# Side-chain swaps in a nanobody designed against a Campylobacter RelE/ParE family toxin

The target was a RelE/ParE family toxin of a type II toxin-antitoxin system from an unclassified Campylobacter.

Target sequence: MRKITYNSRFESEILGIVEFIARRDGFARAEKLYNEIYAKIAKIPYMPFAYRLDPMANDKNTRDLIYKGFVVPFYISSDKIEILGIYKANLWSGGQNYDMP

Starting nanobody, numbered sequentially along the chain: QVQLVESGGRLVQTGGSLRLSCAASGDTFSIKSMGWFRQAPGKEREFVAAIVWSKDFTYYADSVAGRFTISRDNAKNTVALQMNSLKPEDTAIYYCAASKRLLTSSGVDYWGQGTQVTVSS

Co-folded model of the target and the binder:
Amino acid sequence: MRKITYNSRFESEILGIVEFIARRDGFARAEKLYNEIYAKIAKIPYMPFAYRLDPMANDKNTRDLIYKGFVVPFYISSDKIEILGIYKANLWSGGQNYDMP
Amino acid sequence: QVQLVESGGRLVQTGGSLRLSCAASGDTFSIKSMGWFRQAPGKEREFVAAIVWSKDFTYYADSVAGRFTISRDNAKNTVALQMNSLKPEDTAIYYCAASKRLLTSSGVDYWGQGTQVTVSS
């Protein structure tokens, strides 16, 4: 199984999302989402190539986990899965412009 | 190995104020967040407040928001909980907690021994 590593961009971005949700909806709601996202990430190594190609990358090894409107891009190497970031997708966009907080 | 030591718990009157302190020692470089939980008699331990070490992000349980303030002293690896407008419902053992990640209800790596806070009518 490939080992999961977290880019510092992801670490900063997930905290920003948690802070935004906690201020709006309370920490319990933010905590639930935080835990759910990490649980989904933990499943990536089972079938990493089953995830959709990242439309912003011209690279077959860059894939997206999509969960509750959040996009988590990751890179697949021979021995690792690197989590690159997280952002809120614009569900109404037909283009490649994602709505970010 | 990280040790957390709480202090400051005592008896106070309703409407009063109290400041708790927690000092971290040992291999503290791995700690990313610290905070407080509490447990009233016959109840589950519940989250109270936390602070993320690397940025100015503090967060609180709804029941204490606006009344409690968490702060830190990086030079001493210490966090403090300023508790104002205390109510009898705040009576509990208060535990310092630390995490290598975001401190959450299920994401605690280190616990303190606890300090008793009693709020009288």

All complex structures and effects on binding were computed rather than measured.

## 1. S106W

The CDR3 swap S106W was predicted to leave binding essentially unchanged. Ser106 had only grazed target Glu31 and Asn35, whereas tryptophan lay against both. Covering these polar side chains with an aromatic ring apparently offered little, and the starting design remained the parent, the best design so far.

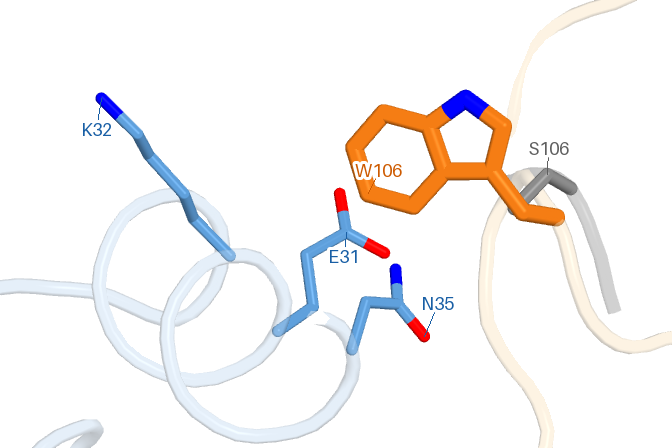
S106W beside target Glu31, Lys32 and Asn35, with the old side chain in gray, the new one in orange and target residues in blue. Dashes in these pictures mark polar contacts in a single prediction; the text goes by what most predictions agree on, which may be fewer bonds.

## 2. L102V

With L102V in CDR3, the nanobody was expected to be a weaker binder. Leu102 had rested against target Leu15, Val18, Phe27 and Tyr34, with a backbone hydrogen bond to Tyr34. The variant could not be placed reliably on the target and was dropped. Valine, shorter and branched nearer the backbone, may not reach across this hydrophobic patch.

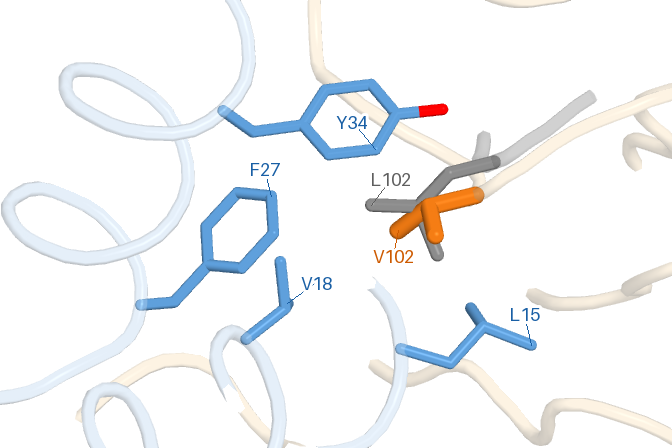
L102V with target Leu15, Val18, Phe27 and Tyr34.

## 3. Y59L

Y59L, in CDR2, made no clear difference to predicted binding. Leucine kept the tyrosine's contact with target Phe27 and also reached Val18, but binder Lys55 lost its salt bridge to target Glu19. Gain and loss may have cancelled, and the parent was retained.

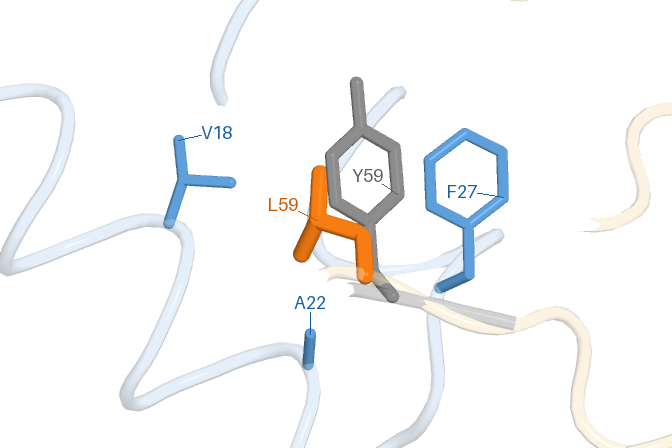
Y59L with target Val18, Ala22 and Phe27.

## 4. W53F/K55R

The CDR2 pair W53F/K55R was predicted to improve binding, and both swaps were carried forward. Neither aromatic residue at position 53 made steady contact with the target. Arg55 preserved the lysine's salt bridge to target Glu19 and added packing against Leu15. Its broad guanidinium group made arginine a plausible contributor, although this round did not separate the swaps.

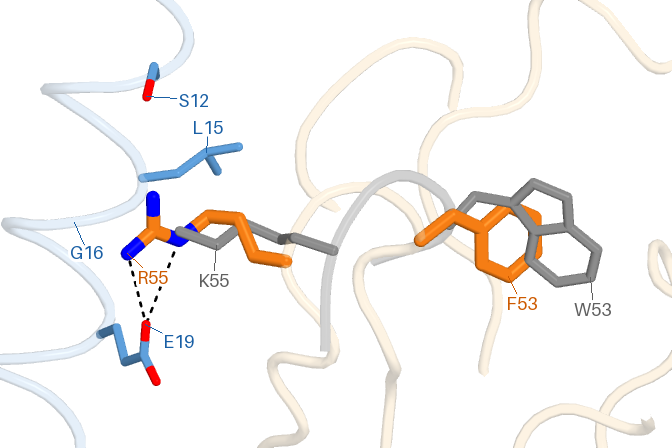
W53F/K55R with target Ser12, Leu15, Gly16 and Glu19.

## 5. L102W/L103Y

The CDR3 pair L102W/L103Y was predicted to impair binding severely. In the parent, Leu102 covered target Leu15, Val18, Phe27 and Tyr34, while Leu103 only brushed Phe27. No dependable arrangement of the complex emerged for the variant, which was set aside. The larger rings may have crowded the patch, but neither could be blamed individually.

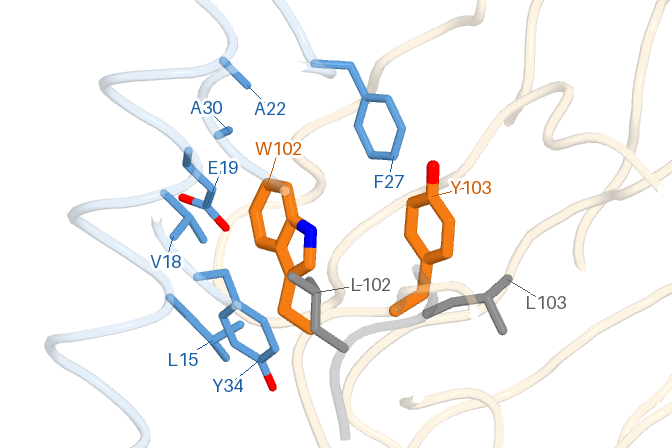
L102W/L103Y with target Leu15, Val18, Glu19, Ala22, Phe27, Ala30 and Tyr34.

## 6. F57V/R101K

A design carrying F57V/R101K was expected to be a much weaker binder and was not kept. Phe57 in CDR2 had lain across target Val18, Glu19 and Ala22, and Arg101 in CDR3 had leaned on target Tyr38. Both replacements were smaller and might have lost this packing, but the variant's position was too uncertain to tell.

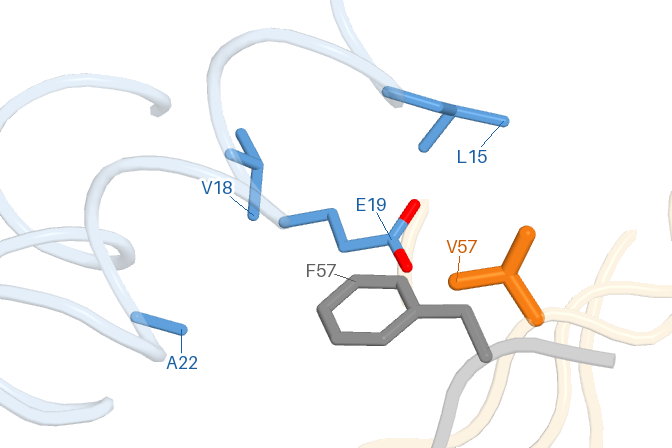
F57V with target Leu15, Val18, Glu19 and Ala22.

## 7. F57L

F57L was predicted to impair binding greatly, so the parent stood. Leucine at this CDR2 position still met target Glu19 but no longer Val18 or Ala22, and binder Leu102 also lost contact with target Phe27. Hydrophobicity alone therefore seemed insufficient: the reach and flat face of phenylalanine probably mattered for spanning the helix surface.

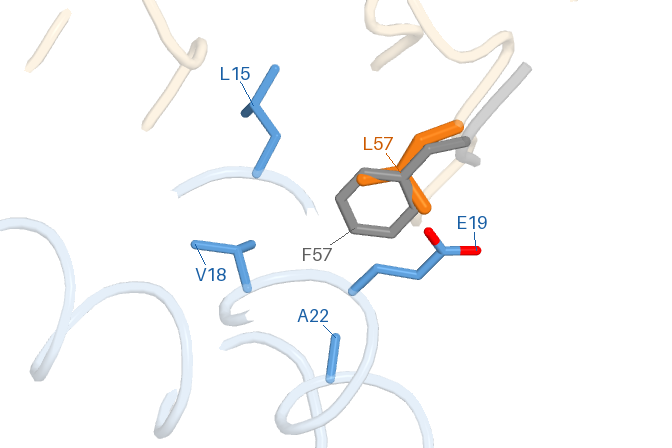
F57L with target Leu15, Val18, Glu19 and Ala22.

## 8. S105Y

The CDR3 variant S105Y was expected to be a weaker binder and was discarded. Ser105 had hydrogen-bonded to target Glu31 through both backbone and side chain, whereas tyrosine kept only the backbone bond. Tyrosine also has a hydroxyl, but presumably held it too far out to meet the same carboxylate.

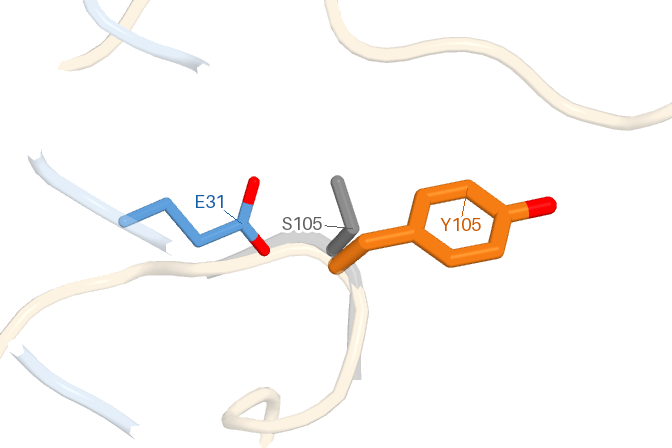
S105Y with target Glu31.

## 9. T58P

T58P, in CDR2, was predicted to improve binding and became part of the parent. Neither threonine nor proline touched the target consistently, so the contacts did not explain the gain. Proline restricts backbone motion and may have steadied the segment bearing binder Phe57 and Tyr59.

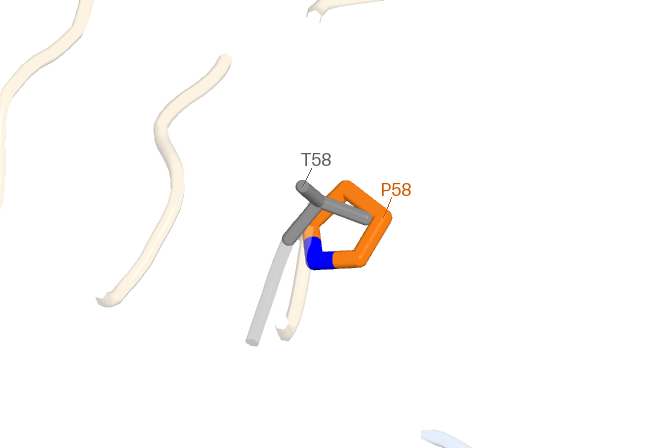
T58P, with no target residue near enough to be drawn.

## 10. Y59M/T104W

Combining Y59M/T104W was predicted to impair binding sharply. Tyr59 in CDR2 had contacted target Phe27, and Thr104 in CDR3 had sat against target Glu31 and Tyr34. The variant gave no trustworthy docking geometry and was dropped. Loss of the ring at 59, added bulk at 104, or both could have been responsible.

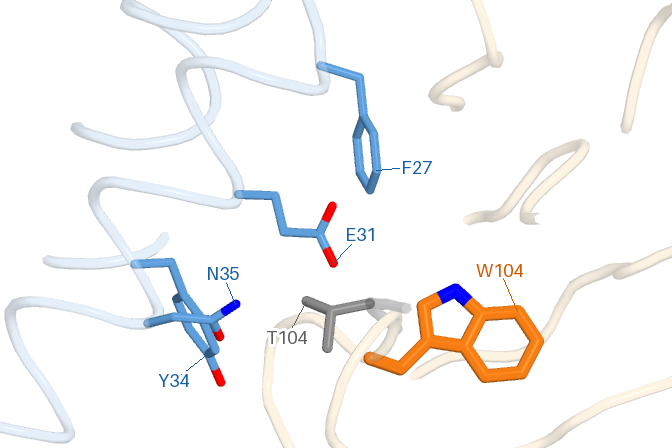
T104W with target Phe27, Glu31, Tyr34 and Asn35.

## 11. R55H

With R55H in CDR2, the design was expected to be a weaker binder, and arginine was retained. Histidine still touched target Leu15 but lost the salt bridge to Glu19, consistent with a shorter, mostly uncharged side chain. A backbone hydrogen bond from binder Leu102 to target Tyr34, absent from this parent, reappeared but evidently did not compensate.

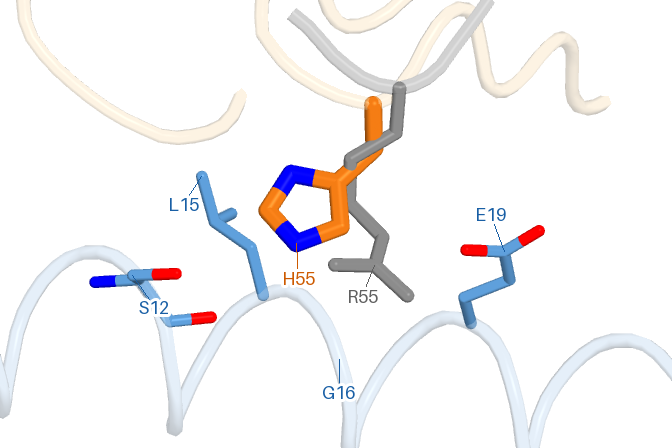
R55H with target Ser12, Leu15, Gly16 and Glu19.

## 12. R101L

The CDR3 swap R101L was predicted to improve binding greatly and gave the next parent. Arg101 had packed against and hydrogen-bonded to target Tyr38; leucine instead settled against target Glu11 and Leu15. Elsewhere, binder Lys32 in CDR1 formed a salt bridge with target Glu11, binder Val52 reached target Leu15, and binder Arg55 met target Gly16, although binder Phe57 lost target Val18. A compact nonpolar side chain probably suited Leu15 and let the neighbouring loops close around that part of the helix.

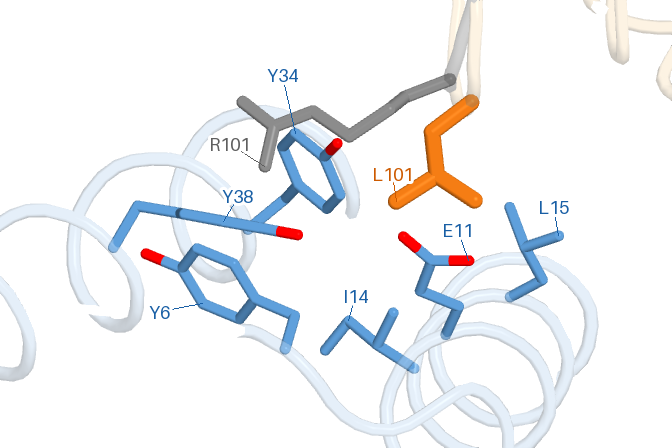
R101L with target Tyr6, Glu11, Ile14, Leu15, Tyr34 and Tyr38.

## 13. S54T/L102A

The S54T/L102A variant was expected to be a far weaker binder and was not pursued. Ser54 in CDR2 had made only glancing contact with target Leu15, whereas Leu102 in CDR3 covered Leu15, Val18, Phe27 and Tyr34. The new complex could not be modelled with confidence. In view of round 2, shortening Leu102 was the likelier cause, though neither swap was tested alone.

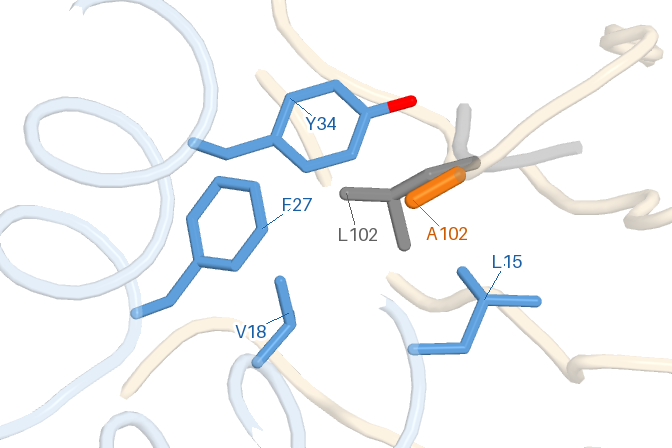
L102A with target Leu15, Val18, Phe27 and Tyr34.

## 14. S105T

Predicted binding was about the same after S105T in CDR3, and serine stayed. Threonine, whose hydroxyl sits equally close to the backbone, preserved the backbone and side-chain hydrogen bonds to target Glu31. Binder framework residue Phe47 lost its contact with target Phe27, with no evident net cost.

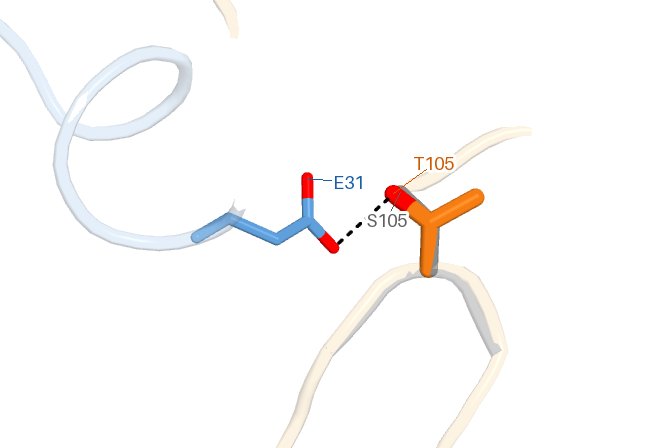
S105T with target Glu31.

## 15. R55K

R55K, which restored the original CDR2 lysine, was predicted to impair binding and was not adopted. Lysine kept contact with target Leu15 but lost Gly16 and the salt bridge to Glu19, while binder Phe57 lost its packing against target Arg23. Since lysine had formed that bridge in the starting design, arginine's advantage may lie in holding it while also lying along the helix.

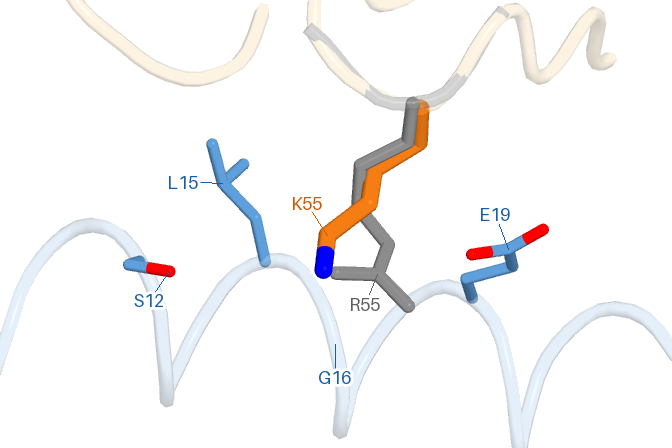
R55K with target Ser12, Leu15, Gly16 and Glu19.

## 16. T104I

With T104I in CDR3, the nanobody was expected to be a much weaker binder, leaving the parent in place. Thr104 had fitted against target Glu31 and Tyr34, and the variant had no reliable placement. Isoleucine is larger and lacks the hydroxyl, so crowding or a poor match to the nearby carboxylate may have been the cause. Either would also fit the tryptophan tried in round 10.

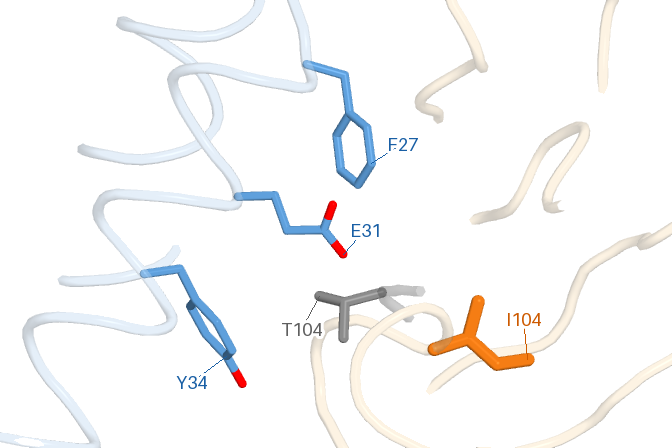
T104I with target Phe27, Glu31 and Tyr34.

## Final design and target preferences

The best design came from round 12 and carried W53F/K55R/T58P/R101L. It was expected to be a much stronger binder than the starting nanobody, and its interface was predicted with confidence.

Final sequence: QVQLVESGGRLVQTGGSLRLSCAASGDTFSIKSMGWFRQAPGKEREFVAAIVFSRDFPYYADSVAGRFTISRDNAKNTVALQMNSLKPEDTAIYYCAASKLLLTSSGVDYWGQGTQVTVSS

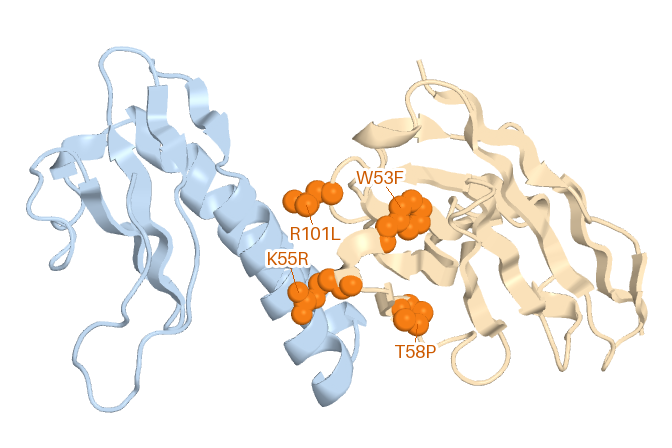
The final complex, with the target in pale blue, the binder in pale orange and side chains that differ from the start as orange spheres.

The predictions favored a binder that covered the target's helical hydrophobic patch of Leu15, Val18, Phe27 and Tyr34. Leucine suited binder position 102 at its centre, and leucine outdid arginine at 101, beside target Leu15. Phenylalanine was preferred at 57, lying along target Glu19, Ala22 and Arg23, with proline next to it at 58. Position 59 accepted tyrosine or leucine against target Phe27.

Around this patch, the models favored partners for the target's glutamates: arginine at binder position 55 for Glu19, and serine or threonine at 105 for Glu31. Binder Lys32 paired with target Glu11, although it was never varied. The predictions argued against resizing Leu102, shrinking Phe57, replacing Arg55 with histidine or lysine, exchanging Thr104 for a larger hydrophobic residue, or placing a bulky ring at 105. Extra aromatic contact at 106 brought no predicted benefit.